# Reading the interface of a minibinder for a bacterial glyoxalase

Target, a bacterial glyoxalase (possibly a single domain of it): MASVRYIVTDVDAAVAFYRDNLDFKLDKHNPGKFAALLRDDLTLYLSAPGAGSGGQAGGDPKPGGWNRFMIVTTDVDALIERLRRANARFRGELSEGGAGRAILVEDPSGNVIELFEFKKD

Starting binder, 64 residues: SDLAEELLEYLEENGGSGSFSDFEVAVDPKDPKEFVIVYPEDFDRDDLFEIMDLAREFLKEKFS

In silico complex, binder last:
């Protein structure tokens, strides 16, 4: 079982983003503070700055940067179109390598998700 | 899942000199063509495409 934890500036907006655009299902929700979302046996934890152990440890956790997980999809163009209609920001252009195509998209807080599609045989 | 562990073992065995201990996979065995990979942020993206090619080979052998 895999898990990822993102710090988000607006938990409720982030929940909507992942649920509506990337096929996550809401599992737990403490509005304004914390959420847990599920996709493909992945748990994505969304935490407001200063919530939970990060805030109690005395740090100043922030969203953004280049931390990312990769979603492998069978139709990355369809997913890009959905995200464009949701006004999502992309970091760079669709790139192509030997195994397939990839692009980076940001959530509302600036966290990065990589979208990947295998080249068809 | 067992599928995720098998994929990670395949990557360890065939992925050259790299360590995959910081990689995680989330996959539904009922739909293994769409899944999630978590990897270290400093992982070279060019190496990632090679790793994804190995993942494709594993899935083809497993489900052929």
């Amino acid at each position: 079982m895999a898990s990822v934890r993102y710090i988000v500036t607006d938990v409720d907006a982030a929940v909507a983003f992942y649920r509506d655009n990337l096929d996550f299902k809401l599992d737990k929700h403490n509005p304004g503070k914390f959420a847990a979302l599920l996709r493909d046996d992945l748990t994505l934890y969304l935490s407001a700055p200063g919530a939970g152990s990060g805030g109690q440890a005395g740090g100043d956790p922030k969203p953004g940067g280049w931390n990312r997980f990769m979603i492998v999809t069978t139709d990355v163009d369809a997913l890009i179109e959905r995200l464009r209609r949701a006004n999502a920001r992309f970091r760079g252009e669709l790139s192509e390598g030997g195994a397939g195509r990839a692009i980076l998209v940001e959530d509302p807080s600036g966290n990065v998700i990589e979208l990947f599609e295998f080249k068809k045989d | 899942s067992d599928l995720a562990e098998e994929l990670l073992e395949y990557l360890e065995e065939n992925g050259g000199s790299g360590s995959f201990s910081d990689f995680e996979v989330a996959v539904d065995p009922k739909d293994p063509k769409e899944f999630v990979i978590v990897y270290p942020e400093d992982f070279d993206r060019d190496d990632l495409f090679e790793i994804m090619d190995l993942a494709r080979e594993f899935l083809k052998e497993k489900f052929s």

The site is an exposed edge of a target β-sheet. The binder's second strand pairs with it through backbone hydrogen bonds to target Met70 and Val72. On one side, the binder's strands meet target Ala2, Leu42, Phe69 and Ile71. On the other, its second helix lies across target Met70, Phe116 and Phe118, with charged Glu114 and Asp121 at either end.

Nothing here is measured: the structures are computed, and each swap's effect is inferred from how a prediction rates the interface. Each design is compared with the baseline, meaning the best design up to that point.

## The binder's loops, first strand and second helix

With Asp22Gly, predicted binding to the target rises. This binder loop position makes no steady contact as either residue, so the effect is probably indirect, perhaps through glycine's greater backbone freedom. Elsewhere, binder Glu34 gains a hydrogen bond to target Thr73, while binder Glu24 loses its bond to the target Ser3 backbone, and binder Glu41 and Leu48 lose some packing. Those shifts don't clearly explain the gain. Gly22 joins the baseline.

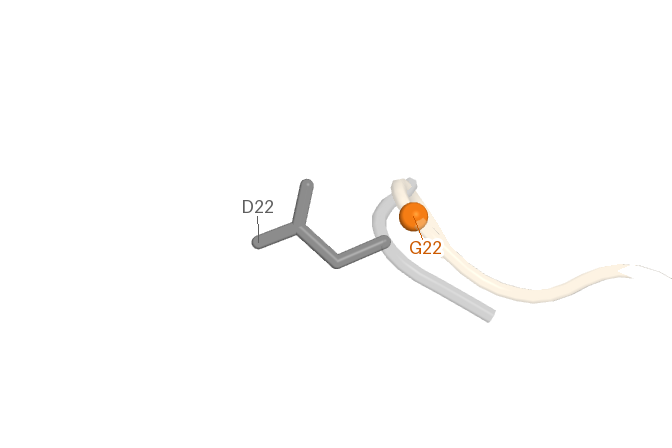
Asp22Gly, with the old side chain gray and the new residue orange; target residues are blue in these close-ups, though none is near enough to appear here. The close-ups each come from a single predicted structure, whose polar contacts are dashed; some don't hold up in repeat predictions, and the text doesn't count them.

The Arg45Lys variant is predicted to be a far worse binder than the baseline. Arg45, on the binder's second helix, forms a salt bridge with target Glu114 despite lying close to positively charged target Arg68. With lysine, the model finds no reliable pose. Since the charge is unchanged, arginine's reach and broad hydrogen-bonding tip are probably what matter. Arg45 stays.

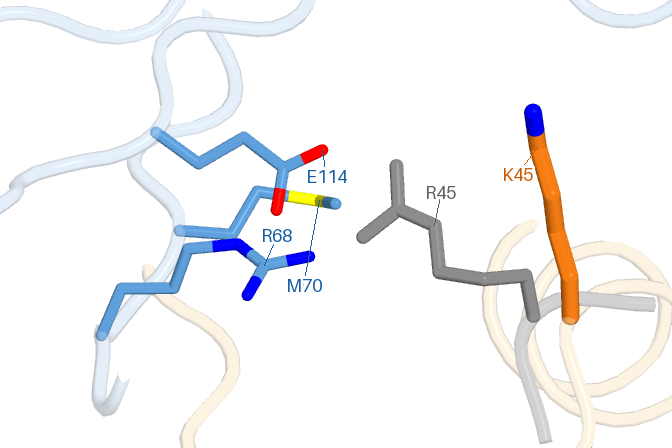
Arg45Lys with target Arg68, Met70 and Glu114.

The expected effect of Glu24Arg on affinity is strongly detrimental. Glu24, in the binder's first strand, rests against target Ala2, and the arginine version cannot be docked with confidence. A longer, positive side chain may sit badly by the target's N-terminus, but that small contact hardly accounts for so large a loss. The baseline keeps Glu24.

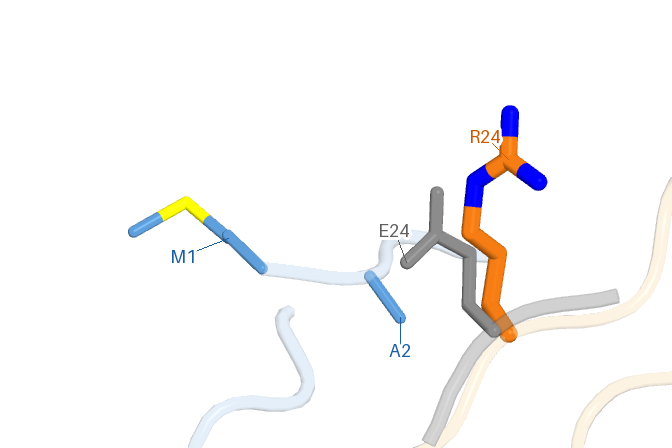
Glu24Arg beside target Met1 and Ala2.

Swap in Phe49Met, and modelled binding goes up. On the binder's second helix, both side chains lie against target Ala99 and Phe116. With the partners unchanged, my inference is that flexible methionine settles onto this hydrophobic patch more easily than a rigid ring. Met49 is carried forward.

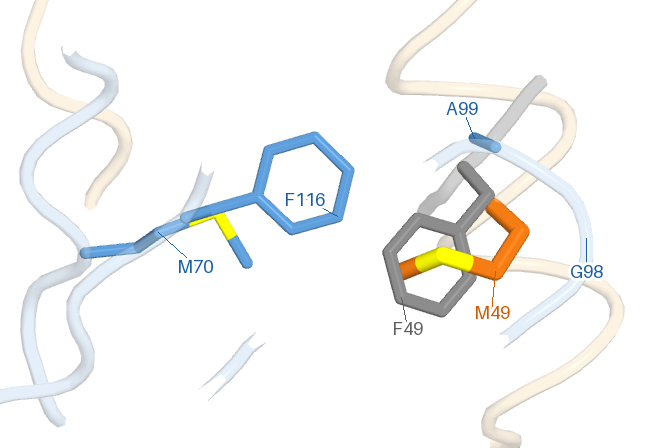
Phe49Met among target Met70, Gly98, Ala99 and Phe116.

Asp28Tyr comes out as a much poorer predicted binder than the baseline. Binder Asp28 sits in a loop near target Asp40, so removing a like charge looks attractive, yet tyrosine leaves the binder without a convincing pose. The contacts don't explain this. Aspartate often stabilizes turns, and it may be holding the binder's own loop in shape. It stays.

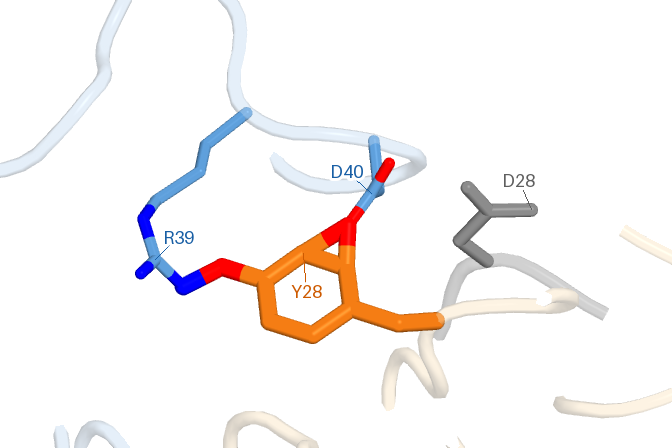
Asp28Tyr near target Arg39 and Asp40.

For Met49Val, the expected effect on affinity is unfavorable. Back on the second helix, valine still touches target Ala99 but loses Phe116, which both methionine and phenylalanine reach. The position seems to need length as well as hydrophobicity, and valine's branching also suits a helix less well. Met49 remains.

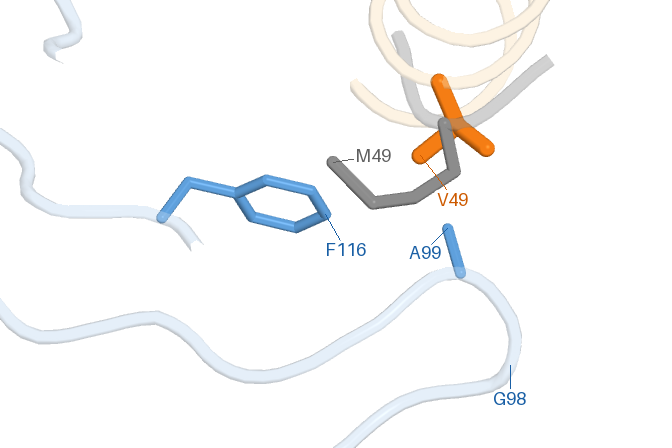
Met49Val with target Gly98, Ala99 and Phe116.

## Around target Arg68 and Phe118

With Glu41Asp, binding drops in the model. In the current baseline, Glu41, in the loop after the binder's second strand, makes a backbone hydrogen bond with target Trp66, and both packs against and forms a salt bridge with target Arg68. Aspartate, one carbon shorter, gives up all of that and rests on target Asn67. Binder Tyr39 also trades its backbone pairing with Arg68 for a different hydrogen bond to that residue. The shorter acid apparently unsettles this end of the sheet, so Glu41 is kept.

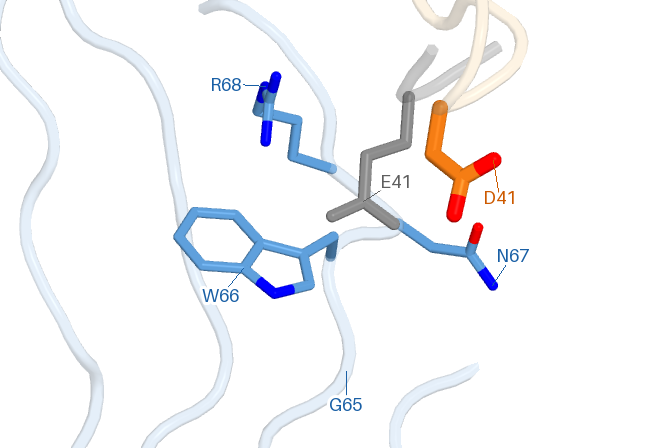
Glu41Asp alongside target Gly65, Trp66, Asn67 and Arg68.

The Arg56Glu design is predicted to bind less well than the baseline. Arg56, on the binder's second helix, lies against target Phe118. With glutamate the binder adopts a different pose, in which residue 56 touches target Ala51 and Ser53 and hydrogen-bonds to Gly52 and Ser53. An acid is plausibly unwelcome in the original spot, near target Asp121. The new bonds belong to a less favored arrangement, and Arg56 stays.

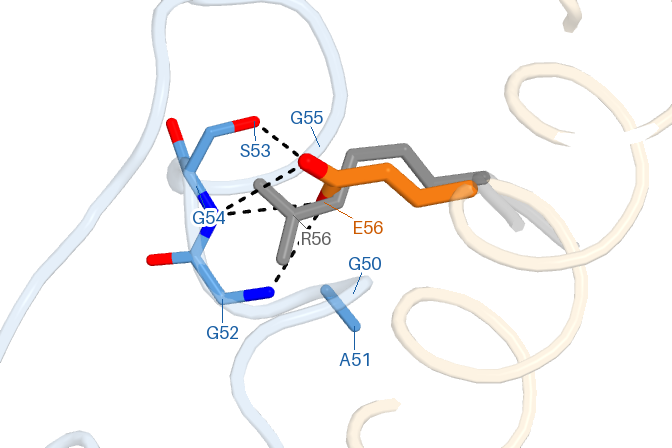
Arg56Glu by target Ala51, Gly52 and Ser53, with the old binder overlaid on the new pose.

Met52Tyr is expected to be very damaging to affinity. Met52, one helical turn from Arg56, nestles among target Met70, Phe116 and Phe118. The tyrosine version has no dependable pose. A stiff ring with a polar hydroxyl likely cannot fit the hydrophobic space that methionine bends into. The baseline keeps Met52.

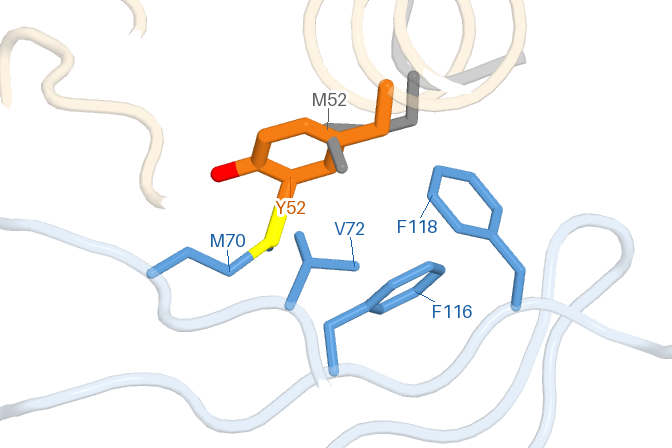
Met52Tyr facing target Met70, Val72, Phe116 and Phe118.

Try Tyr39Arg, and predicted binding falls sharply. Tyr39, on the binder's second strand, pairs its backbone with target Arg68, lays its ring on Arg68 and Met70, and hydrogen-bonds to Glu114. Arginine keeps only the backbone pairing, and binder Glu41 picks up a contact with target Asn67. Strand pairing alone appears insufficient, and another positive charge beside Arg68 may add to the cost. Tyr39 is retained.

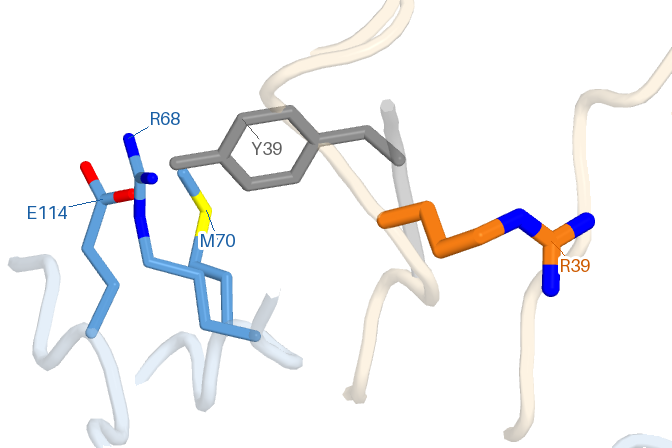
Tyr39Arg with target Arg68, Met70 and Glu114.

## The binder's hairpin and the end of its second helix

The Ala26Ile variant is a far weaker binder than the baseline, by prediction. Ala26, in the binder's first strand, sits against target Asp41 and Leu42, and with isoleucine no trustworthy complex emerges. Isoleucine generally likes strands, so the likelier problem is room: a gap that suits a methyl group may not take a branched chain. Ala26 stays.

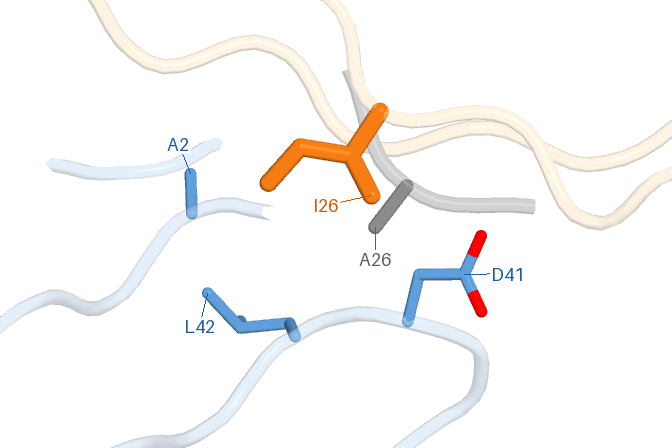
Ala26Ile against target Ala2, Asp41 and Leu42.

For Phe35Trp, the expected effect on affinity is beneficial. At the start of the binder's second strand, tryptophan preserves phenylalanine's backbone pairing with target Val72 and its packing on Val72 and Phe118. Along the strand, binder Ile37 now packs against target Met70 and binder Tyr39 against Phe69, while binder Val38 loses target Val4. The larger ring may cover the hydrophobic patch more fully and seat the strand a little differently. Trp35 goes into the baseline.

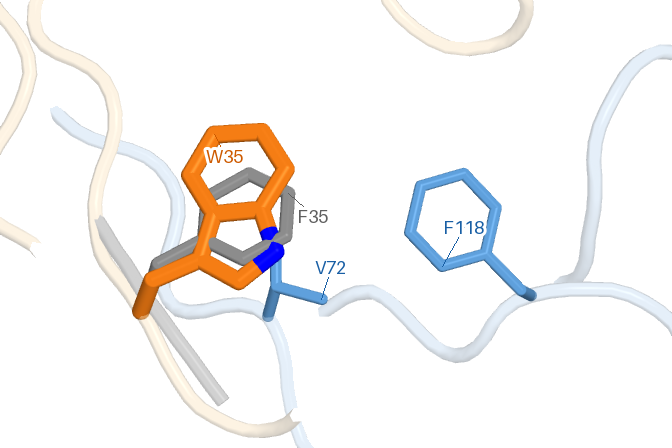
Phe35Trp with target Val72 and Phe118.

With Arg56Tyr, modelled binding drops steeply. In this baseline, helix residue Arg56 lies on target Phe118, hydrogen-bonds to the Lys119 backbone and forms a salt bridge with Asp121. The tyrosine design cannot be placed reliably. A ring could in principle pack on Phe118, but it cannot supply the salt bridge. Arg56 is kept.

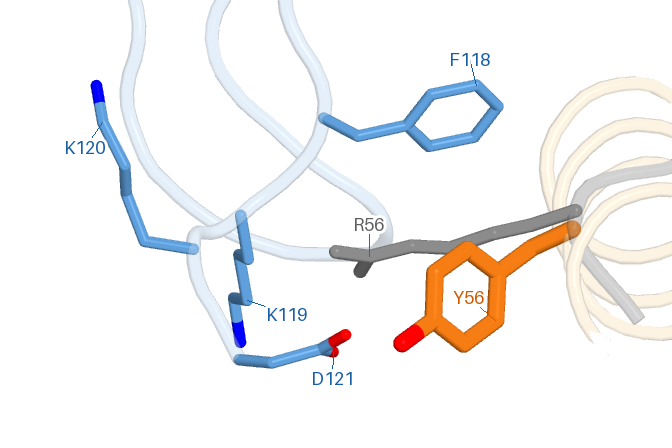
Arg56Tyr overlaid on the earlier design's pose, near target Phe118, Lys119 and Asp121.

Val36Tyr is predicted to bind much worse than the baseline. Val36 points from the opposite face of the second strand to Trp35, into a cluster of target Leu42, Phe69 and Ile71. Tyrosine yields no credible pose, probably because its bulk keeps the paired strands apart. Extra size thus helps at one position and hurts at its neighbor. Val36 remains.

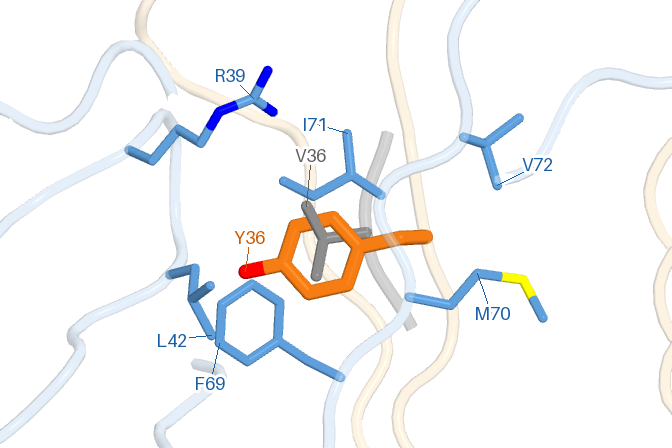
Val36Tyr overlaid on the earlier design's pose, among target Leu42, Phe69 and Ile71.

Repeated on the Trp35 baseline, Arg56Glu has a strongly detrimental expected effect on affinity. The helix loses arginine's contacts with target Phe118, Lys119 and Asp121, and the binder again shifts to a pose with Glu56 against target Ala51, Gly52 and Ser53. Trp35 does not rescue the charge reversal, which fits the idea of repulsion from Asp121. Arg56 stays.

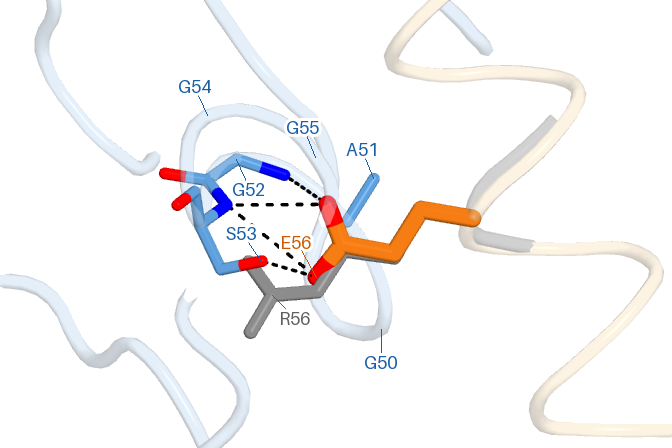
Arg56Glu on the Trp35 baseline, by target Ala51, Gly52 and Ser53, with the old binder overlaid on the new pose.

Swap in Val27Tyr, and binding goes down, per the model. In the loop after the binder's first strand, both residues only graze target Asp41. The larger ring gains nothing at the interface, and the contacts leave the decline unexplained. Val27 is retained.

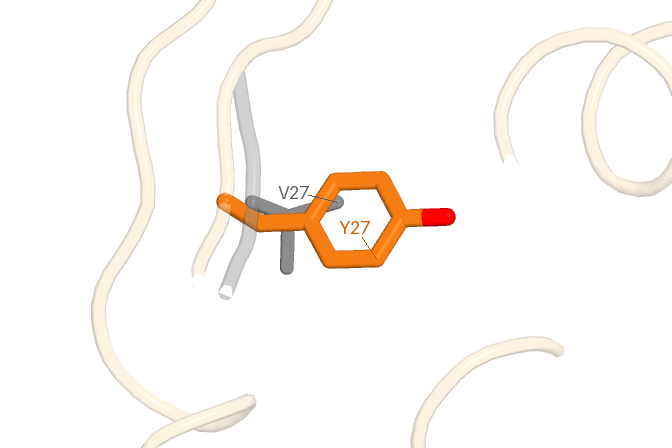
Val27Tyr, with no target residue near enough to be drawn.

The Arg56Phe variant is a far poorer predicted binder than the baseline. Phenylalanine cannot reproduce this helix position's bonds to target Lys119 and Asp121, and the model settles on no firm pose. An acid and two aromatics all fare worse here, suggesting that arginine's mix of packing length, hydrogen-bond donors and positive charge is what suits the spot. Arg56 stays.

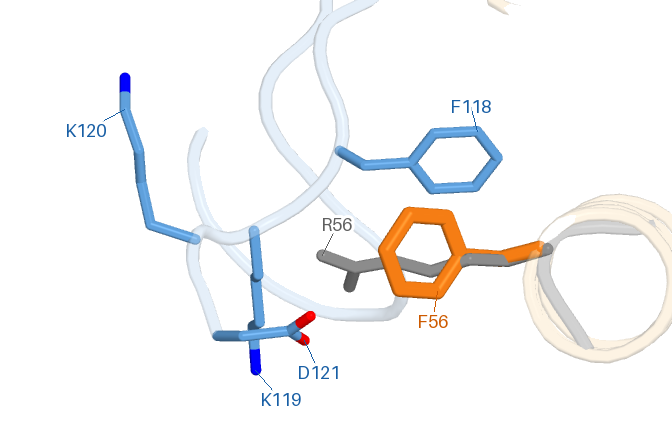
Arg56Phe overlaid on the earlier design's pose, near target Phe118, Lys119 and Asp121.

## What this target wants from a binder

The best design carries Asp22Gly, Phe35Trp and Phe49Met. It is predicted to bind far better than the starting binder, with a confidently modelled interface.

Its sequence: SDLAEELLEYLEENGGSGSFSGFEVAVDPKDPKEWVIVYPEDFDRDDLMEIMDLAREFLKEKFS

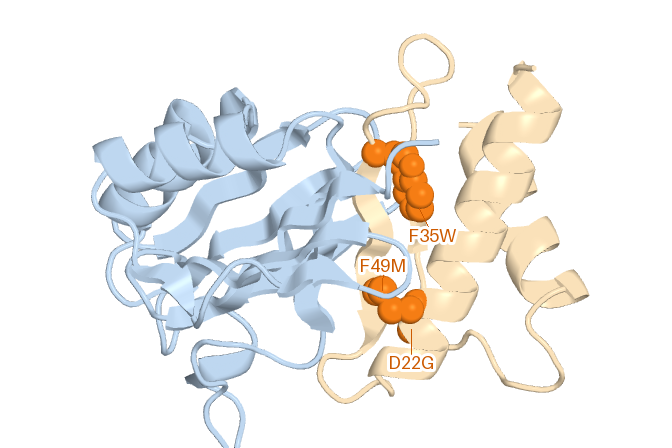
The final complex, with the target pale blue, the binder pale orange and the side chains changed from the start as orange spheres.

The predictions favor a binder strand that extends the target's sheet, with binder Trp35, Ile37 and Tyr39 pairing to target Val72, Met70 and Arg68. Binder position 35 benefits from a large aromatic over target Val72 and Phe118, and position 39 suits a tyrosine that both packs and reaches target Glu114. On the face toward target Leu42, the model prefers compact side chains, binder Ala26 and Val36.

On the helix, it favors flexible methionines at binder positions 49 and 52 over the hydrophobic patch around target Phe116. These are flanked by binder Arg45, bridging to target Glu114, and binder Arg56, bridging to target Asp121. At the margins, the preferred binder residues are Gly22, Glu24, Val27, Asp28 and Glu41.

The predictions argue against added bulk at binder positions 26, 36 and 52, shorter side chains at 41 and 49, arginine at 24 or 39, tyrosine at 27 or 28, and acidic or aromatic residues at 56. Keeping the charge is no guarantee either, since both Arg45Lys and Glu41Asp lower predicted binding.